Mutating a minibinder against a DUF3168 protein

The target is a DUF3168 domain-containing protein from Corynebacterium, possibly one domain of it.

Target sequence: MTPTYGTLREDLARHLASNGLAQWAPTGIYKKFTPPAVYLGVLPDEAGPSIGLAVYHFGTEDTVQQDTGTPRIRVQLRIKGTRDPRYASRIADDVYQLLHERTNYQLDNGVSVLRSARVLTYEERDEASVYHRVESYEFVVNPN

Starting binder, 72 residues: RPIRMADLRGTRVVVLLSPRGRIIDIFDVGDADAAALAPGPKPPGSRVVRVSELTPAQRARLERIVAANERR

Backbone model:
């Protein structure tokens, strides 16, 4: 059984929350933003500190895992912090320690990960002077 | 492996653009034909383009992102 993009994002959201790096509500409705709230997809403009999860999969066709036997999935984390750039950077660094070059682990109640690693990182400042860390991770997953 | 400035001169890098043309993400797709790529879910109205399809302003932004990432 091959994991879907929605399954990976939700599994990752739960994993971040269980490790104390974020909060996850399946409804996407949050009263507070401490710890950072997780959104699947685009972050609301008015949200406080939060992490947007976007999943992409590129290959020669939708069944890239058929050629390799194990799917490779890109997950982008957009970590919206505050006007202090250290907030988003500290969250990004904690995520890095949790995910970078980790092997043979399970996301919380979910997908088995053979390997995950950060492949791109950069900082942006939005029009409201809020700092974002944009972090792309590649997951090699093993459908159970 | 990290995307390098030299990788931008060929065809191996593709860029995910928002409807307004903002760079969302950058991918190393090797020799794959960009038209044959089957990306998963992406933001509505976004599109995948080659570096050669970027405006000069978009290319300058891409180069700043890649340069910043190389220093990490």

The site lies mostly on β-strands, spanning target residues V55 to T60, R72, R74, Q76, R115 to E124, R133, V134, S136, E138 and V140. All structures and binding outcomes here are computed, not measured. Each mutant is compared with the parent sequence, the best binder so far, which stays in place unless a mutant beats it.

The first mutant combines D25L in the binder's second strand with V48A in its third. The starting binder has no reliable placement on the target, so neither old residue has known partners. The substitutions reduce predicted affinity. The mutant cannot be placed either, leaving no contacts to explain the drop.

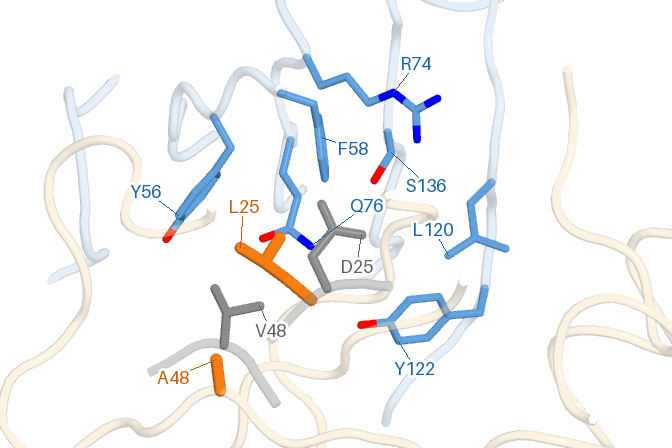
D25L and V48A with target Y56, R74, Q76 and Y122; old side chains are gray, new ones orange and target residues blue. The close-ups each come from a single predicted structure, whose polar contacts are dashed; the text goes by what most predictions agree on, which may be fewer bonds.

A38L in the first helix comes with N69Y in the second, again at positions without known partners. Predicted affinity goes down. Both side chains are bulkier, but with the binding mode still uncertain the cause is unclear.

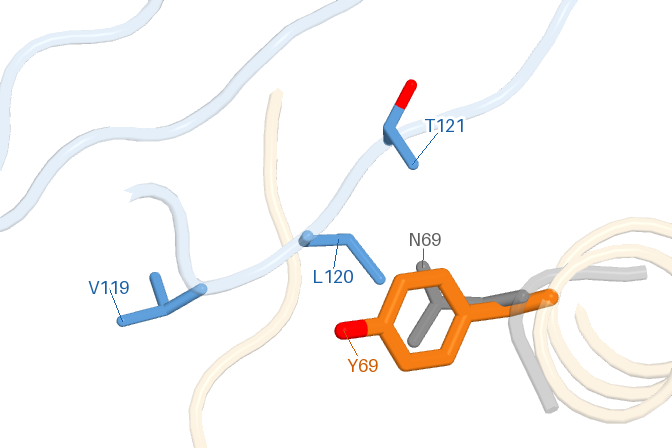
N69Y with target V119, L120 and T121.

I24M changes a second-strand residue with no established contacts. Grafting it onto the parent sequence leaves the modelled grip about unchanged. M24 makes a backbone hydrogen bond to target Y122, which does not require methionine. The mutation is not kept.

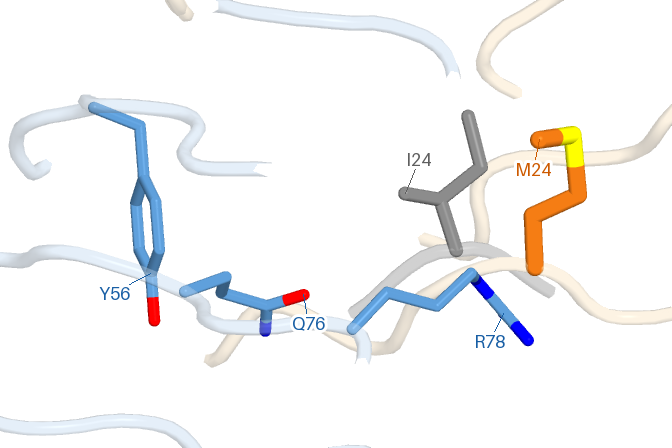
I24M with target Y56, Q76 and R78.

P39R in the first helix is paired with A68E in the second, neither old residue having a defined partner. The way I see it, this is a large gain for predicted binding. The binder now settles on the target, with E68 forming a salt bridge to target R133 and R39 making no lasting contact. The charge pair may fix the helix in place, though losing the proline could also help the fold. Both mutations enter the parent sequence.

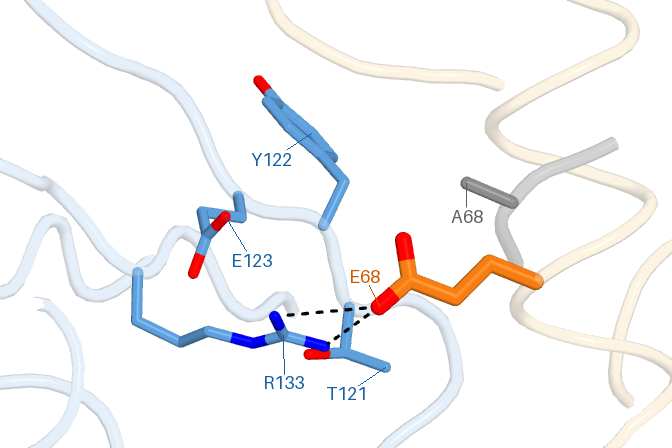
A68E with target T121, Y122, E123 and R133.

Two loop changes follow, R22W and I23L. R22 forms a salt bridge with target E124, and the I23 backbone hydrogen-bonds to target Y122. The computed outcome is a steep decline. W22 finds no stable partner, L23 only grazes Y122, and binder D25 loses its hydrogen bond to target Q76. Losing the charge pair or the β-branched side chain could each unsettle the neighbouring strand.

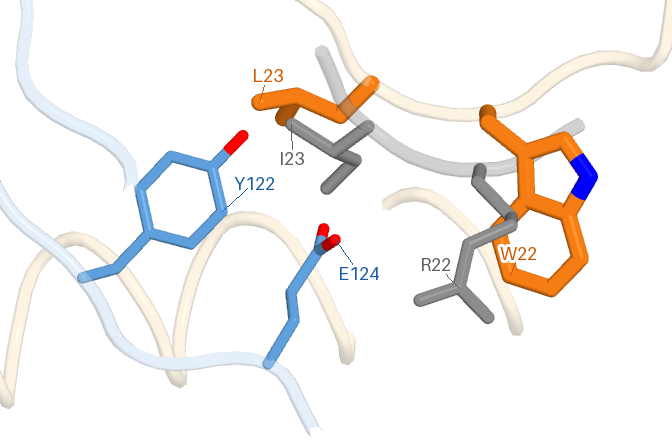
R22W and I23L with target Y122 and E124.

P2Q and A6P alter the N-terminal loop, where P2 brushes target V119 and A6 has no consistent contact. The substitutions enhance predicted affinity. Q2 only skims target R115, but P6 rests against V119. Binder R1 gains a backbone hydrogen bond to R115 and contact with target V140, and binder I3 reaches R115. Moving the proline probably shapes the loop to follow the target. Both mutations are carried forward.

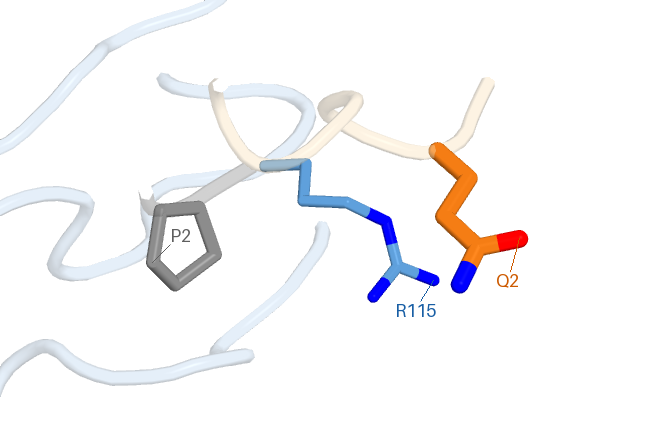
P2Q with target R115, the old binder laid onto the new pose.

I23T changes the loop residue whose backbone bonds to target Y122. Predicted affinity falls sharply, and the binder no longer has a dependable placement. Threonine keeps the β-branch but is smaller and polar, while the earlier leucine was hydrophobic but differently branched. Holding this backbone in position may take both shape and hydrophobic bulk.

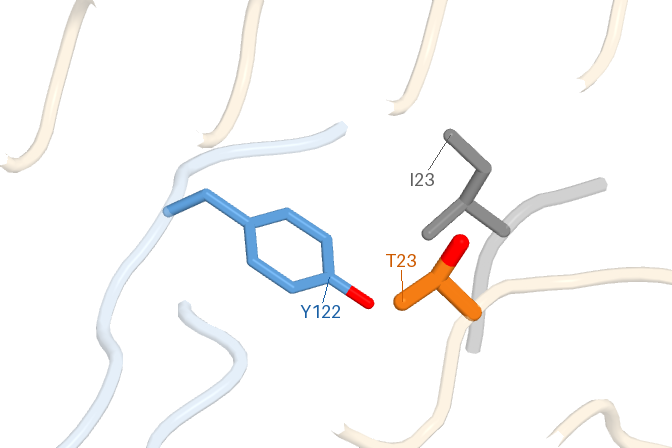
I23T with target Y122.

N69Q lengthens a helix residue that lies against target L120 and T121 and hydrogen-bonds to the T121 backbone. It greatly loosens the modelled grip. Q69 retains both interactions with T121 but loses L120, while binder R1 leaves target V140 and binder R72 leaves T121. The extra methylene seems to shift the binder even though the hydrogen bond survives.

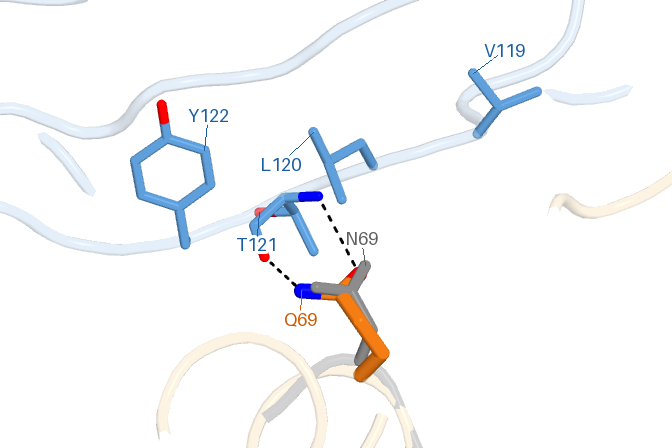
N69Q with target V119, L120, T121 and Y122.

D33T changes a first-helix residue in slight contact with target F58, G59 and T60. I read the result as a large loss for predicted binding, with the binder's position now uncertain. Such light contacts do not explain it; aspartate may instead stabilize the binder's own helix.

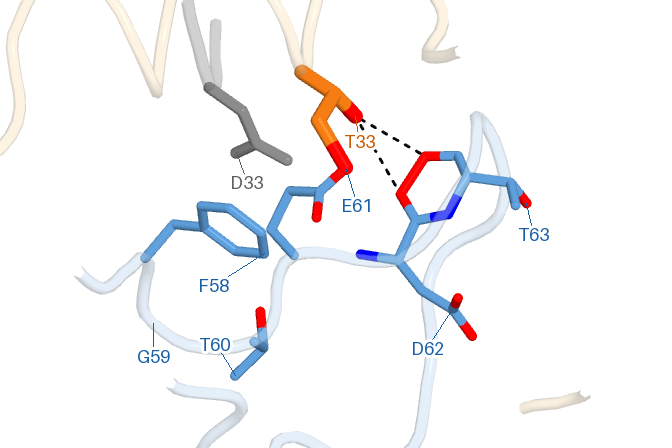
D33T with target F58, G59 and T60.

D25Y and I26F go into the second strand. D25 forms a salt bridge with target R74 and hydrogen bonds with target Q76 and S136. I26 bonds to R74 through its backbone and leans on target L120. The computed outcome is a severe decline, with no credible complex. Tyrosine cannot replace the carboxylate's charge, and either ring could crowd the strand.

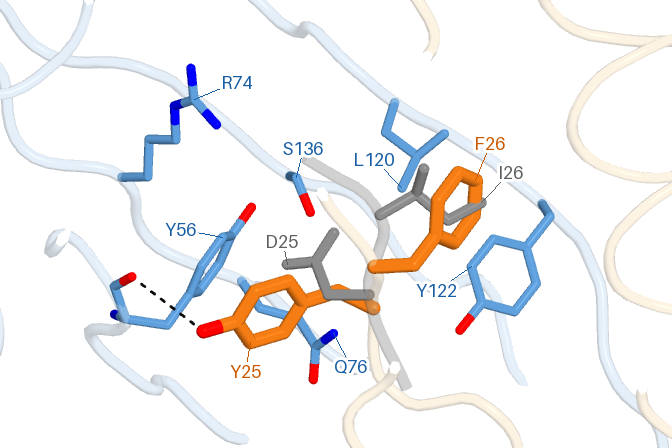
D25Y and I26F with target R74, Q76, L120 and S136.

The next mutant carries P6L and R61Q. P6 sits against target V119, and R61, in the second helix, hydrogen-bonds to the backbone of target E123. The substitutions strongly reduce predicted affinity. L6 has no persistent contact, Q61 only brushes target E124, and binder R1 and I3 let go of target R115, with R1 also leaving target V140. Proline's rigidity and arginine's reach may both be missed.

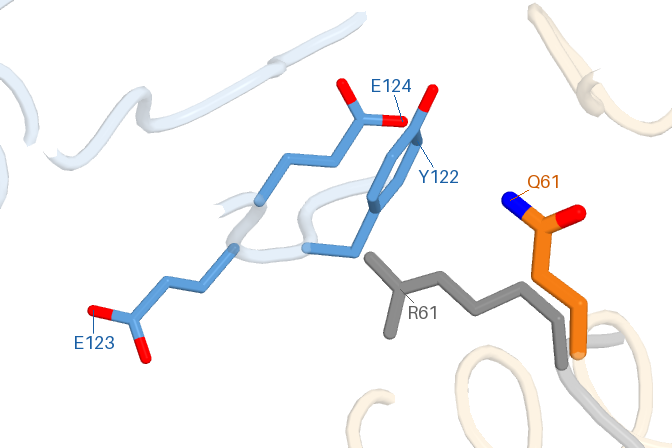
R61Q with target Y122, E123 and E124.

R20K accompanies I65F. R20, in a loop, grazes target E127, and I65, in the second helix, nestles against target Y122. Predicted affinity drops steeply, and no trustworthy arrangement emerges. Since lysine preserves the charge, I suspect the phenylalanine is too large beside Y122, but this pair cannot establish that.

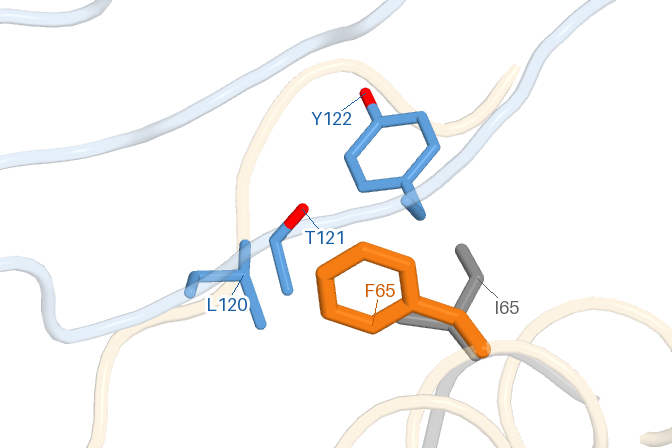
I65F with target L120, T121 and Y122, the mutant laid onto the earlier design's pose.

I65F is now combined with E68F, replacing the residues that meet target Y122 and R133 respectively. The pair greatly weakens the modelled grip, and the binder again fails to settle. F68 cannot form a salt bridge, and two rings on one helix face may overcrowd it.

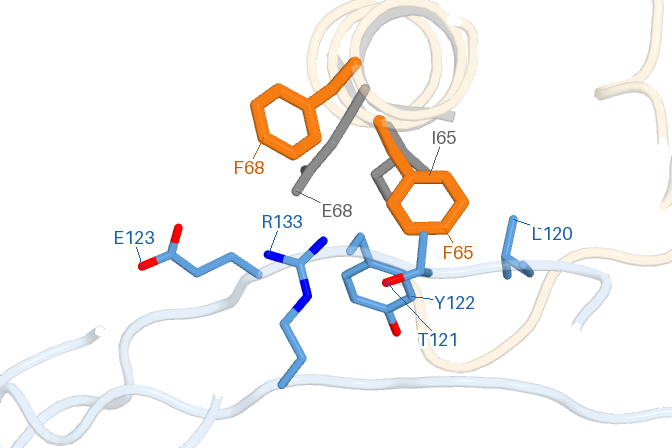
I65F and E68F with target Y122 and R133, the mutant laid onto the earlier design's pose.

I3K changes a loop residue lying across target R115, S116, A117, E138 and V140. To my eye, this is a loss for predicted binding. K3 holds no regular contact, binder R1 releases R115 and V140, and binder R72 leaves target T121. Despite the acidic E138, this patch appears to prefer a compact hydrophobic anchor.

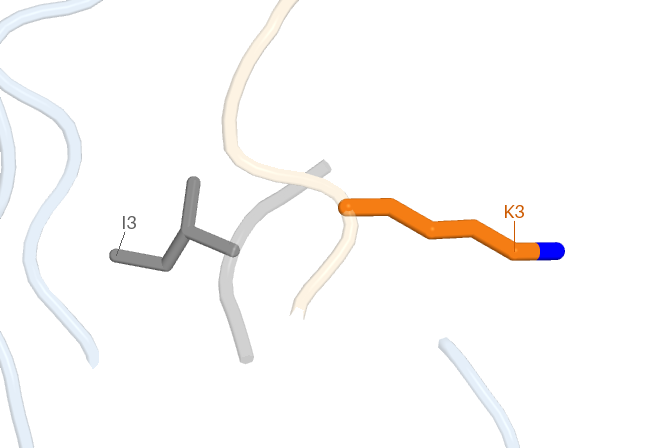
I3K, the old binder laid onto the new pose, with no target residue close enough to draw.

Next come I26S and N69E. Both old residues touch target L120, and they hydrogen-bond to target R74 and T121 respectively. The computed outcome is a large decline, without a reliable placement. Serine gives up hydrophobic bulk, and glutamate's side chain cannot donate a hydrogen bond as asparagine's can, so either could be responsible.

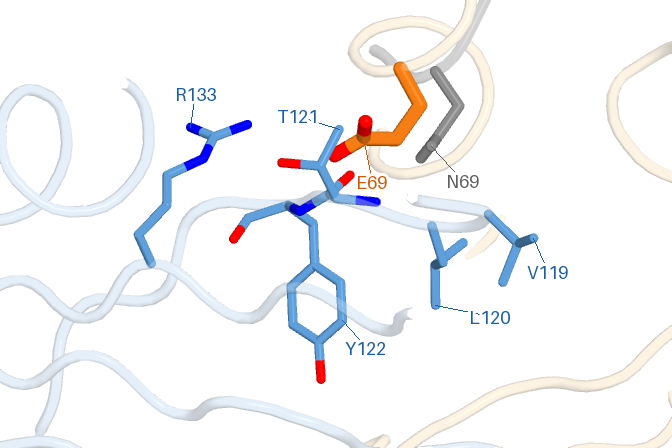
N69E with target L120, T121 and Y122, the mutant laid onto the earlier design's pose.

I24V and I26L change the second strand. The I24 backbone bonds to target Q76 and Y122, while I26 bonds to target R74 and touches target L120. The substitutions sharply reduce predicted affinity, yet all those contacts persist. Binder I3 trades target R115 and S116 for V119, and binder R1 loses target V140. The local contacts do not explain the drop; altered packing within the binder may displace its N-terminus.

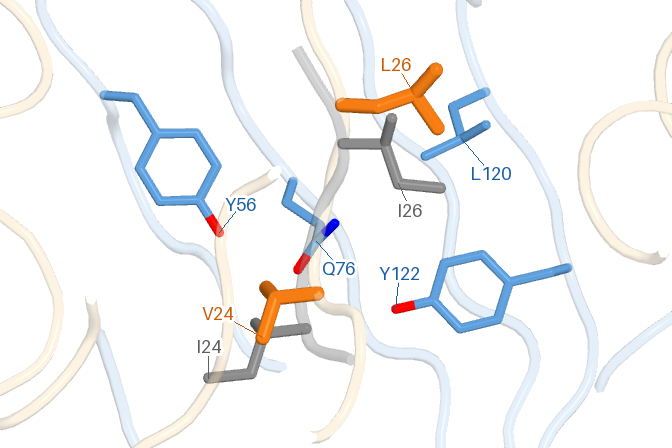
I24V and I26L with target Y56, Q76, L120 and Y122.

E68R reverses the charge of the residue paired with target R133. Predicted affinity goes down steeply, and the binding mode becomes uncertain. Two arginines probably repel here. As a lone mutation, this supports a role for E68 in the earlier gain.

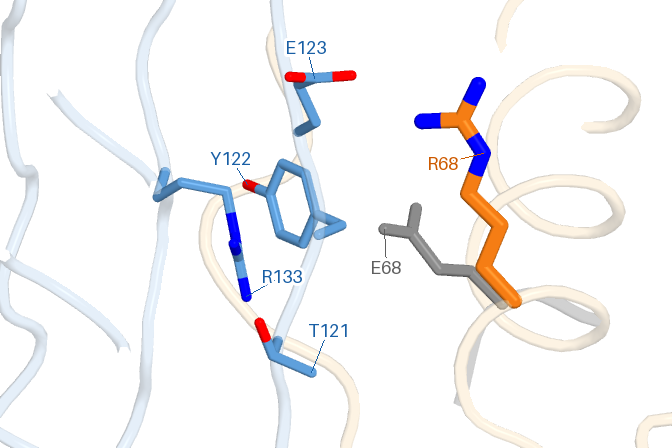
E68R with target T121, Y122, E123 and R133.

V29L enlarges a loop residue resting on target F58. Grafting it onto the parent sequence improves the modelled grip. L29 keeps that contact, and binder L37 now reaches target Y56. The longer side chain probably fits the aromatic patch better and helps seat the first helix. V29L is kept.

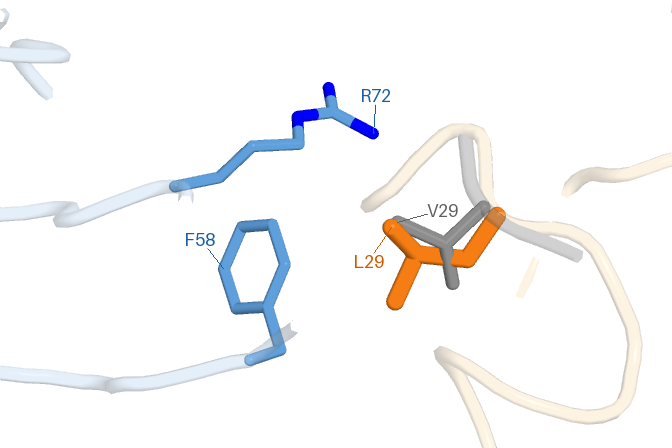
V29L with target F58 and R72.

F27L changes a second-strand residue touching target Y56, F58 and R74. As I see it, this is a loss for predicted binding. L27 keeps F58 and R74 but misses Y56, and binder D25, E68 and N69 lose packing against target Q76, Y122 and T121 respectively. The broad ring seems necessary to span the patch.

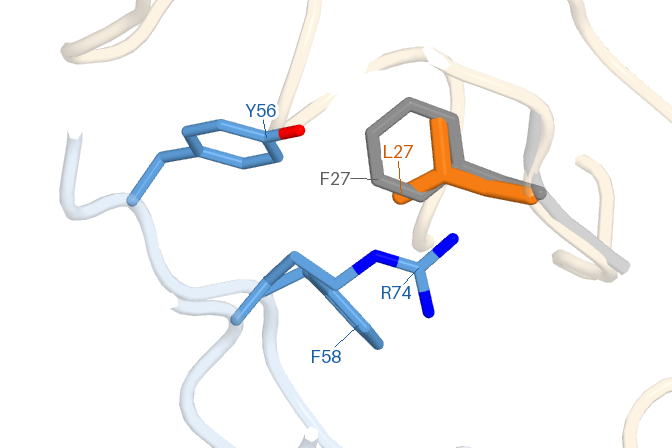
F27L with target Y56, F58 and R74.

The best design carries P2Q, A6P, V29L, P39R and A68E. It is predicted to bind far better than the start, with a confidently modelled interface.

Final sequence: RQIRMPDLRGTRVVVLLSPRGRIIDIFDLGDADAAALARGPKPPGSRVVRVSELTPAQRARLERIVAENERR

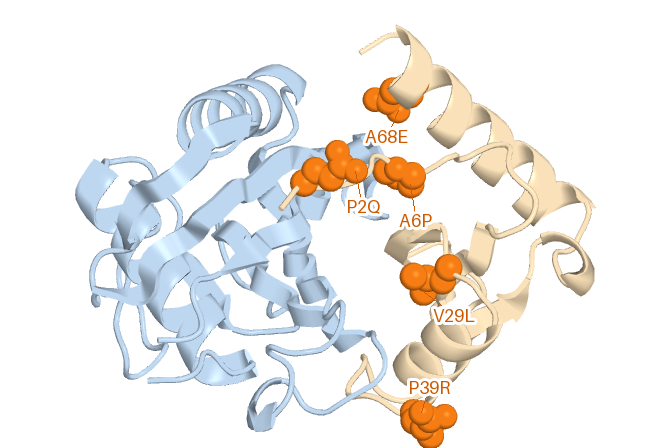
The final complex, with the target pale blue, the binder pale orange and side chains that differ from the start as orange spheres.

The predictions favor a binder whose I23, I24 and I26 make backbone hydrogen bonds to target Y122, Q76 and R74, with isoleucine retained at all three. They favor acids at binder positions 25 and 68, facing target R74 and R133. Target Y56 and F58 suit an aromatic ring at binder position 27, flanked by leucines at 29 and 37. Along target R115 to V119, the favored loop has a hydrophobic I3 and a rigid P6. Target T121 to E124 is best served by the binder's short amide N69, aliphatic I65 and long-reaching R61 and R22.

The predictions argue against positive charge at binder positions 3 and 68, a longer side chain at 69, and threonine at 23 or 33. New aromatic rings at 25, 26 and 65 also look unfavorable, although they were only tested in double mutants.